User: A phenylalanine on one strand of my target, a nickel transport protein from Vibrionaceae, offers its ring to a nanobody. How does the nanobody hold this site?

Target: MKTTLTALSLILASMTATAMPSHNLDVSVHVNDGSATVKVFRDGTPIEGATVTANKFSAVTNDEGSTFYNLVSQRSQYVEFTVTDNEGNSQSVKRFITGER

Starting nanobody: EVQLLESGGGLVQPGGSLRLSCAASGRTSSILAMGWFRQAPGKGREFVATISLPVGITYYGDSVKGRFTISRDNSKNTAYLQMNSLRAEDTAVYYCAAASRGFFLFDKEESYDYWGQGTQVTVSS

Computed backbone of the complex, before any changes:
Amino acid sequence: MKTTLTALSLILASMTATAMPSHNLDVSVHVNDGSATVKVFRDGTPIEGATVTANKFSAVTNDEGSTFYNLVSQRSQYVEFTVTDNEGNSQSVKRFITGER
Amino acid sequence: EVQLLESGGGLVQPGGSLRLSCAASGRTSSILAMGWFRQAPGKGREFVATISLPVGITYYGDSVKGRFTISRDNSKNTAYLQMNSLRAEDTAVYYCAAASRGFFLFDKEESYDYWGQGTQVTVSS
């Protein structure tokens, strides 16, 4: 029963603090038609509870460091995935996703 | 309009197993995730498990990790909850839920737009 409150609190803390040196998050996005799997690791360790935001969608990673995205649009487009962990580190990745025609 | 049809509840002894099913019908193309919440007598609704569609990312409540497994069959718009090593504290009404909105918090009732009517699971010797 953890993770969702932590992610929100971290975002607020990041906005009020002096910029911290970021650790590299290893973000991979595997696109399949209009859907994607997003995996978040640091040094080979999955990051649970990281917030992944894309367009108007957001979800947190599970205990395998994984979450999902479904493009709800008929227009194929680049989608920017912003990943934020609960320590204020963030990383962005863009991927082209085929829209529903 | 999405309708959820639940099945699989019942009475089982501690240590036993049950499998719940939830089939979605109607405008199912908008469903992002399907899962279960449960409500024991005198308590609020507790998150149990959810699975995303179509790519199958799973989430579990801490109290059920290692004992429950959620899965799906995309061709039937159906989710399954295999419940093993059942304990008396798993006794509850189990509600299937489906999410179709973009801000998705897997363990919050507010993320789920459609709900089944619930099925009773009773774990008792």

Expert: That ring is target Phe68, numbering each chain sequentially. Binder Leu32 in CDR1, Ser52 and Ile57 in CDR2, and Phe104 in CDR3 gather around it. CDR3 also hydrogen-bonds to the backbone of target Ser58, along a neighbouring strand. Every structure and outcome here is a model's prediction, untested by experiment.

User: The first candidate swaps binder Ser52 to Val and Phe104 to Asp. Both touch target Phe68, and Phe104 also meets Phe57 and Ser58. What does that do to predicted affinity?

Expert: It reduces it sharply, leaving no reliable pose. Aspartate puts a charge among aromatic rings, probably at a cost, though valine may contribute.

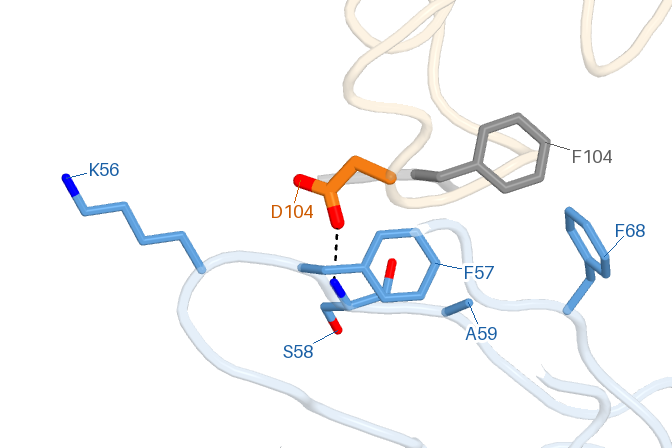
Phe104 to Asp near target Phe57, Ser58 and Phe68, with the old side chain gray, the new orange and the target blue. The close-ups each come from a single predicted structure, whose polar contacts are dashed; only those that persist from model to model count as bonds in the text.

User: Val55 in CDR2 grazes target Ser35, Ala36, Thr37 and Phe68, while Gly102 in CDR3 bonds to Ser58's backbone. Up, down or flat: predicted binding after Val55 to Met and Gly102 to Gln?

Expert: Far down. Methionine reaches target Asn32, Ser35 and Ala36, and glutamine reaches Val72, but backbone bonds to Ser58, Val60 and Asn70 disappear. The new packing apparently cannot repay that loss.

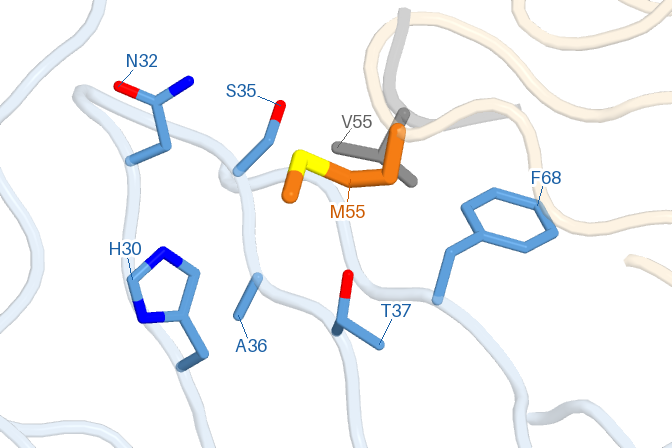
Val55 to Met beside target Asn32, Ser35 and Ala36.

User: Take Ser52 to Thr, Leu105 to Phe and Phe106 to Ile. Ser52 meets target Phe68; in CDR3, Leu105 has no stable partner and Phe106 rests on Val60. Is weaker binding predicted?

Expert: Yes, much weaker binding is predicted, with no dependable placement. Even threonine's extra methyl may crowd Phe68, but the swaps cannot be separated.

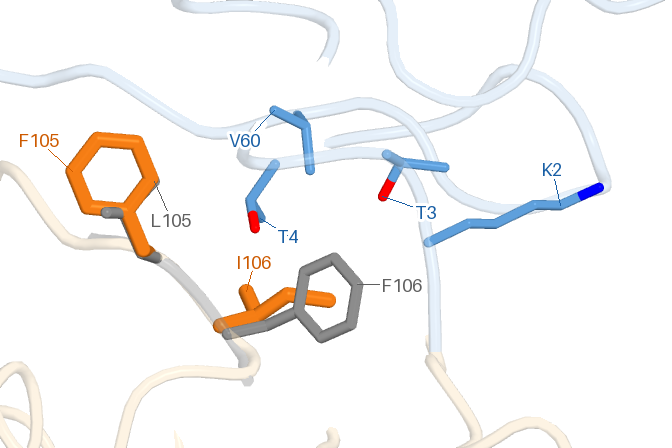
Phe106 to Ile and Leu105 to Phe, overlaid on the earlier pose near target Thr3, Thr4 and Val60.

User: Ser52 sits against target Phe68, and Thr58 in CDR2 makes a backbone hydrogen bond with Asn62. With Ser52 to Asp and Thr58 to Ile, is the predicted binder poorer?

Expert: Yes, far poorer, and its position becomes uncertain. Burying a carboxylate against a ring is a plausible cause.

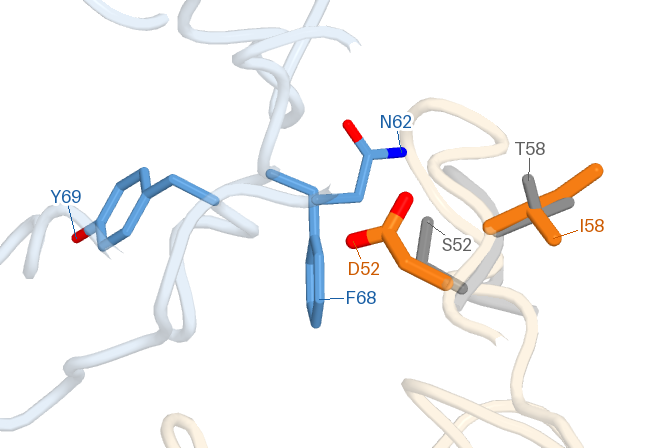
Ser52 to Asp and Thr58 to Ile, overlaid on the earlier pose near target Asn62 and Phe68.

User: Pro54 in CDR2 touches target Ser35, Phe106 touches Val60, and Asp107 in CDR3 has no lasting contact. How does predicted binding shift with Pro54 to Asp, Phe106 to Ile and Asp107 to Met?

Expert: It shifts downward. Aspartate hydrogen-bonds to target Ser35 and Asn70, isoleucine moves to Phe68, and methionine finds no partner. Binder Leu53 loses its backbone bond to Asn70, perhaps because proline was bracing the loop.

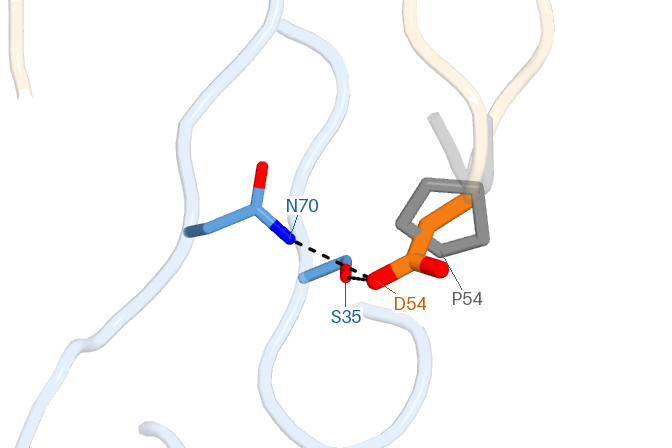
Pro54 to Asp beside target Ser35 and Asn70.

User: Leu32, Ser52 and Phe104 all contact target Phe68, with Leu32 and Phe104 also on Phe57. What do Leu32 to Asn, Ser52 to Phe and Phe104 to Trp do to predicted affinity?

Expert: They cut it severely, and no trustworthy complex emerges. Two bulkier side chains may overfill the space, while asparagine gives up greasy surface.

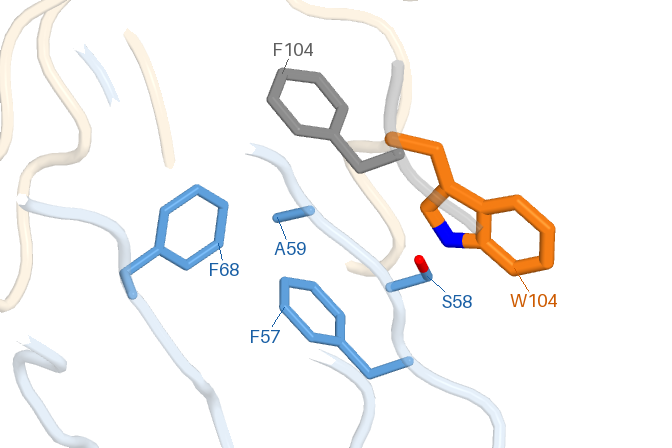
Phe104 to Trp near target Phe57, Ser58 and Phe68.

User: Tyr59 in CDR2 hydrogen-bonds to target Thr67 and Val60's backbone and lies against Val60 and Asn62; Leu105 holds nothing steadily. Up, down or flat in the prediction, after Tyr59 to Arg and Leu105 to Pro?

Expert: Steeply down, without a settled pose. Flexible arginine probably cannot replace a ring that both packs and positions a hydroxyl, and proline may distort CDR3.

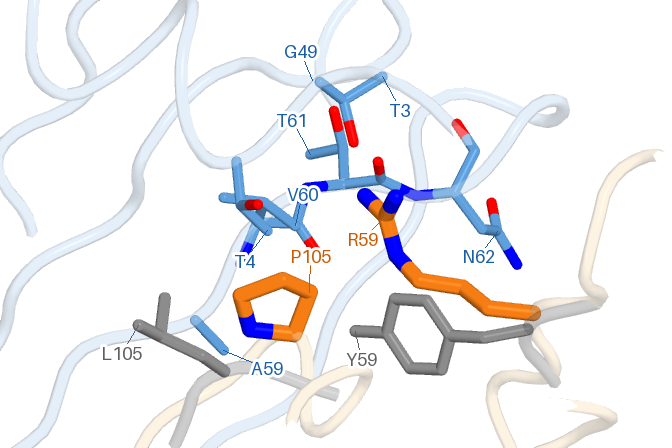
Tyr59 to Arg and Leu105 to Pro, overlaid on the earlier pose near target Val60 and Asn62.

User: Consider Ser52 to Ile, Tyr59 to Arg and Gly102 to Ser. The originals meet, in order, target Phe68; Val60, Asn62 and Thr67; and Ser58. Would one anticipate a drop in predicted binding?

Expert: Yes, a large drop is expected, with no credible docking. Enlarging position 52 and removing Tyr59 are both recurring suspects.

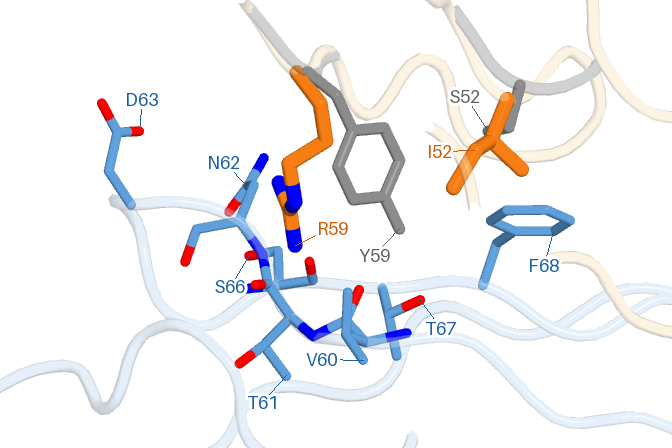
Tyr59 to Arg and Ser52 to Ile, overlaid on the earlier pose near target Val60, Thr67 and Phe68.

User: Leu32 lies on target Phe57 and Phe68, Gly102 bonds to Ser58, and Phe106 covers Val60. Do Leu32 to Phe, Gly102 to Arg and Phe106 to Val make a poorer predicted binder?

Expert: Yes, much poorer. The nanobody shifts: phenylalanine lands on target Asn70, arginine only skims Lys56, Phe57 and Val72, and valine loses Val60. Several CDR2 contacts go too, suggesting that the whole fit is disturbed.

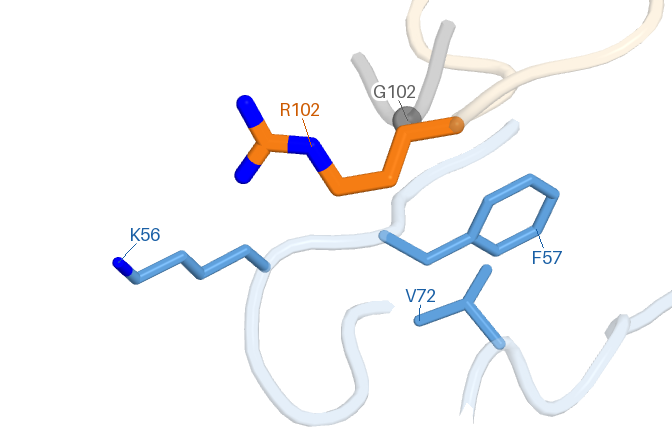
Gly102 to Arg near target Lys56, Phe57 and Val72.

User: With Leu32 on both target rings and Pro54 on Ser35, how does modelled binding shift after Leu32 to Met and Pro54 to Leu?

Expert: It shifts far downward. Methionine keeps only Phe57, leucine hardly reaches Ser35, and binder residues 53 and 102 lose their backbone bonds. Staying hydrophobic seems insufficient without the matching shape.

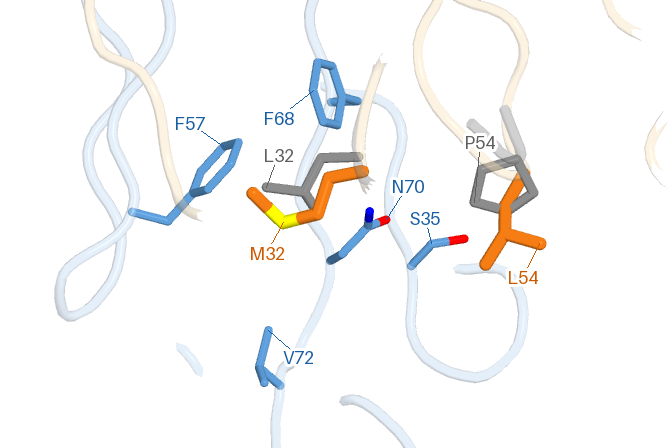
Leu32 to Met and Pro54 to Leu near target Ser35, Phe57 and Phe68.

User: Leu32 and Ser52 share target Phe68, and Leu32 also reaches Phe57. What do Leu32 to Phe and Ser52 to Lys do to predicted affinity?

Expert: They reduce it greatly, and the binder's placement is unresolved. Long, charged lysine probably suits serine's small space badly.

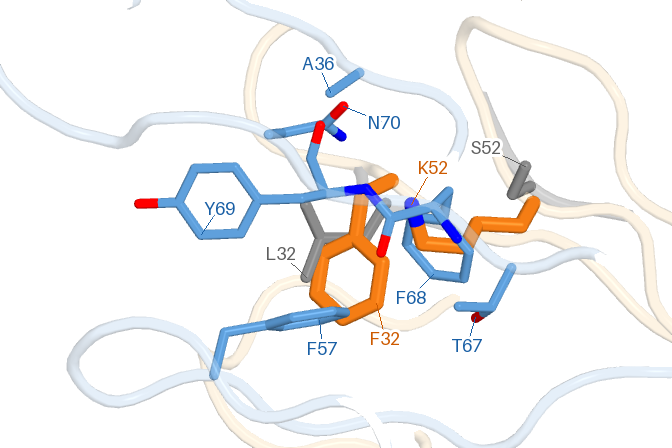
Leu32 to Phe and Ser52 to Lys, overlaid on the earlier pose near target Phe57 and Phe68.

User: Now Leu32 to Phe, at those same target rings, comes with Pro54 to Ser, at target Ser35. Predicted binding: up, down or flat?

Expert: Well down. Phenylalanine keeps both rings, and serine hydrogen-bonds to Ser35 and Asn70. But the pose moves, binder Leu53 loses its Asn70 bond, and Phe104 leaves Phe57. That bond has vanished with each proline replacement, supporting a bracing role.

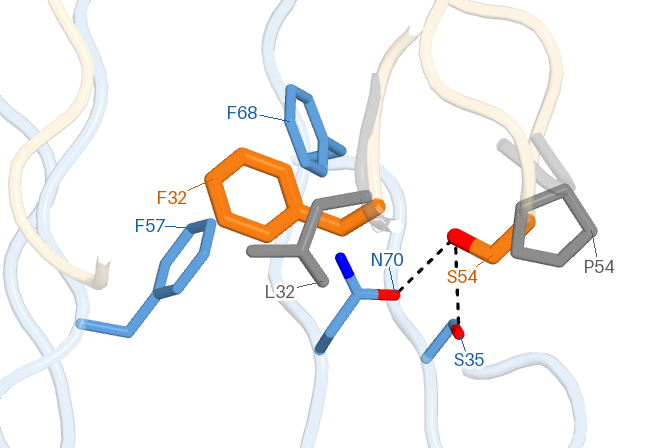
Leu32 to Phe and Pro54 to Ser near target Ser35, Phe57, Phe68 and Asn70.

User: Ser30 in CDR1 has no steady partner, Leu32 touches target Phe57 and Phe68, and Leu53's backbone bonds to Asn70. Is weaker binding predicted with Ser30 to Arg, Leu32 to Tyr and Leu53 to Trp?

Expert: No, better binding is predicted, and this becomes the running best. Tyrosine keeps both rings, tryptophan keeps the backbone bond, and arginine makes no stable contact. Aromatic packing may help, but the partners are unchanged and no swap can take sole credit.

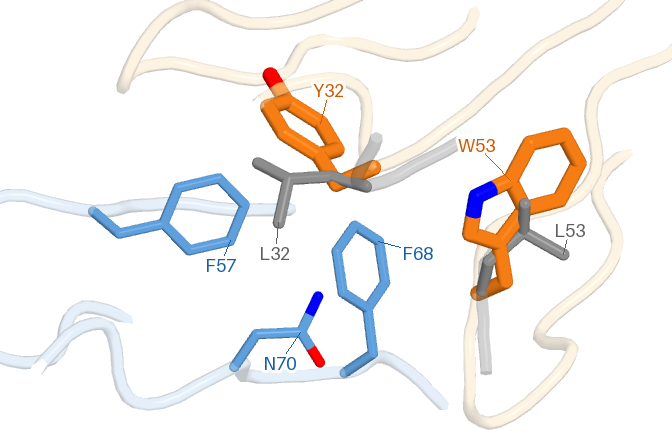
Leu32 to Tyr and Leu53 to Trp beside target Phe57, Phe68 and Asn70.

User: In that design, Tyr32 meets both target rings, Arg101 in CDR3 brushes Phe57, and Phe104 contacts Ser58, Ala59 and Phe68. Do Tyr32 to Asn, Arg101 to Leu and Phe104 to Val give a poorer predicted binder?

Expert: Yes, far poorer, with no convincing pose. Removing two rings probably strips much of Phe68's cover.

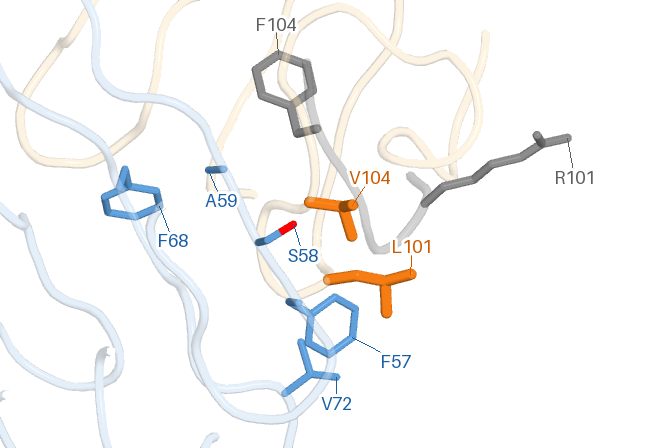
Phe104 to Val and Arg101 to Leu near target Phe57, Ala59 and Phe68.

User: Pro54 now grazes target Ser35 and Asn70, Tyr59 engages Val60, Asn62 and Thr67, and Gly102 bonds to Ser58. How does predicted binding shift with Pro54 to Ser, Tyr59 to Val and Gly102 to Ile?

Expert: It falls heavily, and no pose is dependable. Valine cannot supply tyrosine's side-chain hydrogen bonds, and the other swaps may reshape both loops.

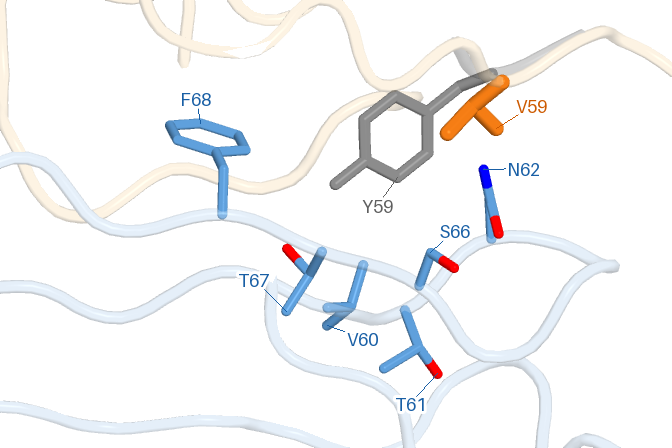
Tyr59 to Val, overlaid on the earlier pose near target Val60, Asn62 and Thr67.

User: Tyr32, Ser52 and Phe104 surround target Phe68. What do Tyr32 to Arg, Ser52 to Gly and Phe104 to Tyr do to predicted affinity?

Expert: They lower it greatly. Arginine leaves the rings for target Asn70 and a salt bridge with Glu100, glycine scarcely touches Phe68, and tyrosine keeps Phe68 but loses Ser58 and Ala59. Binder Gly102 loses Ser58 too. The salt bridge seems poor compensation.

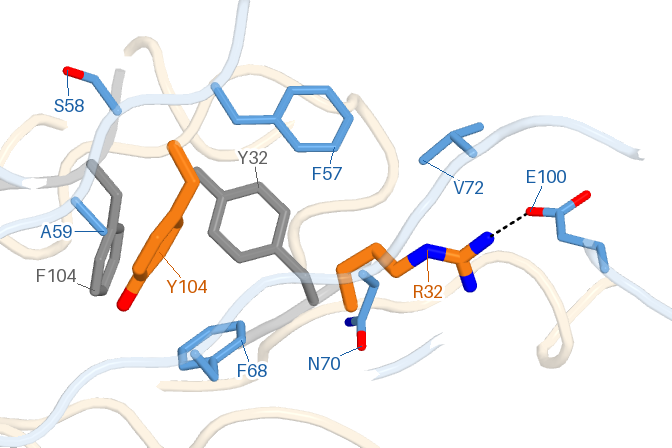
Phe104 to Tyr and Tyr32 to Arg near target Phe68, Asn70 and Glu100.

User: Ile57 lies across target Ser66, Thr67 and Phe68, Thr58 bonds to Asn62, and Phe106 rests on Val60. Up, down or flat: predicted binding after Ile57 to Val, Thr58 to Arg and Phe106 to Leu?

Expert: Far down. Valine and arginine preserve their contacts, but leucine loses Val60, and both CDR3 backbone bonds to Ser58 disappear. Phe106 may help seat that loop.

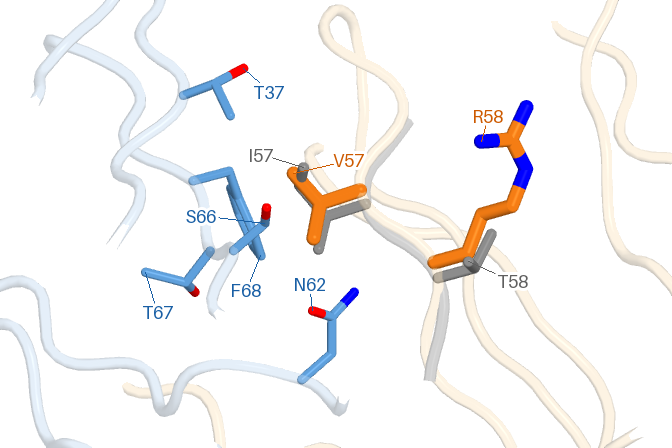
Ile57 to Val and Thr58 to Arg near target Asn62, Ser66, Thr67 and Phe68.

User: Ile57 covers target Ser66 through Phe68, Arg101 skims Phe57, and Leu105 now touches Val60. Would one anticipate lower predicted affinity from Ile57 to Tyr, Arg101 to Trp and Leu105 to Gly?

Expert: Yes, much weaker binding is expected, and the arrangement is uncertain. The added rings may crowd the strands, or glycine may loosen CDR3.

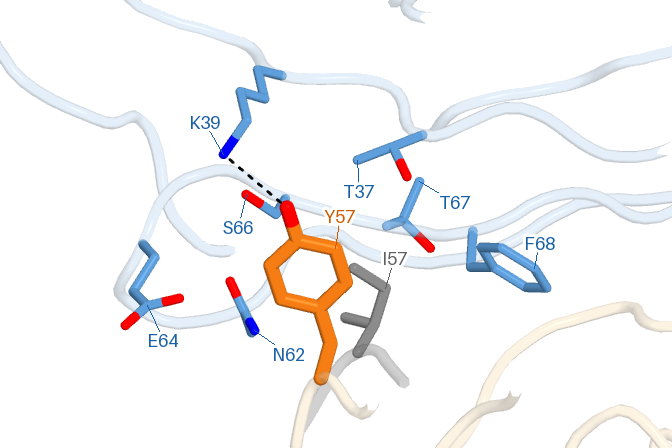
Ile57 to Tyr near target Ser66, Thr67 and Phe68.

User: Gly102 bonds to target Ser58's backbone, and Phe103 in CDR3 leans on that serine. Do Gly102 to Asn and Phe103 to Val make a poorer predicted binder than the running best?

Expert: No, a better one, and both swaps are kept. Asparagine preserves the backbone bond, while valine only brushes Ser58. Asparagine tolerates some glycine-like backbone angles, which may let it fit, but the contacts do not explain the gain.

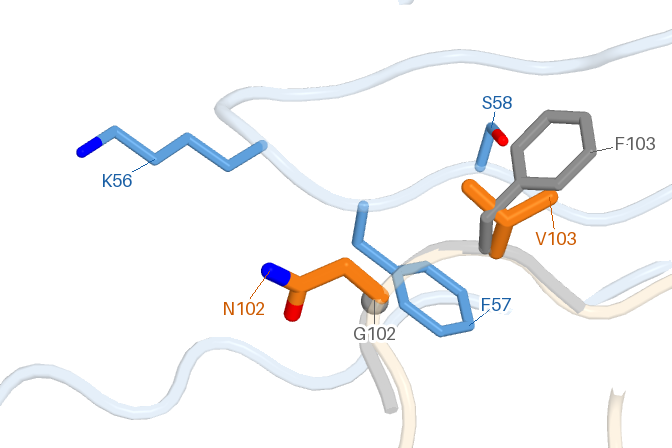
Gly102 to Asn and Phe103 to Val beside target Lys56, Phe57 and Ser58.

User: Which design comes out best overall?

Expert: That one, carrying Arg30, Tyr32, Trp53, Asn102 and Val103. It is predicted to bind better than the start, with a confidently modelled interface.

Final nanobody: EVQLLESGGGLVQPGGSLRLSCAASGRTSRIYAMGWFRQAPGKGREFVATISWPVGITYYGDSVKGRFTISRDNSKNTAYLQMNSLRAEDTAVYYCAAASRNVFLFDKEESYDYWGQGTQVTVSS

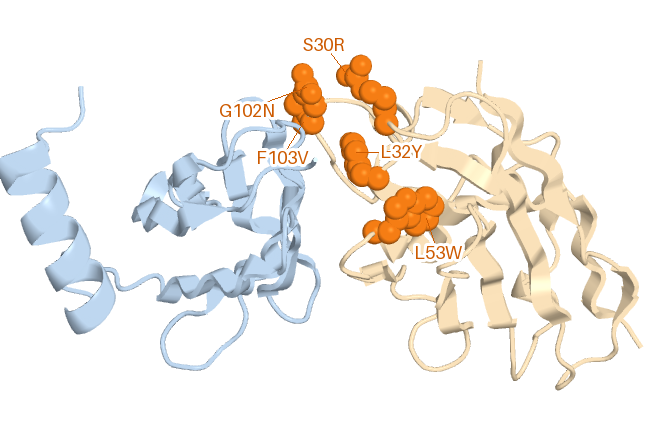
The whole final complex, target pale blue and binder pale orange, with changed side chains as orange spheres.

User: What does this target want from a binder?

Expert: The predictions favor covering target Phe68 with binder Tyr32, Ile57 and Phe104 around a small Ser52, with Tyr32 also on Phe57. They favor Tyr59 for hydrogen bonds to target Val60 and Thr67, Phe106 against Val60, and Pro54 to shape CDR2. Backbone bonds should survive from binder 53 to Asn70, 58 to Asn62, and 102 and 104 to Ser58. At 102, glycine or asparagine fits, and 103 needs no ring.

They disfavor replacing Ser52, Pro54, Tyr59 or Phe104, putting charge against the target's rings, and trading backbone bonds for new side-chain contacts. Because every candidate combines swaps, each single-position preference remains an inference.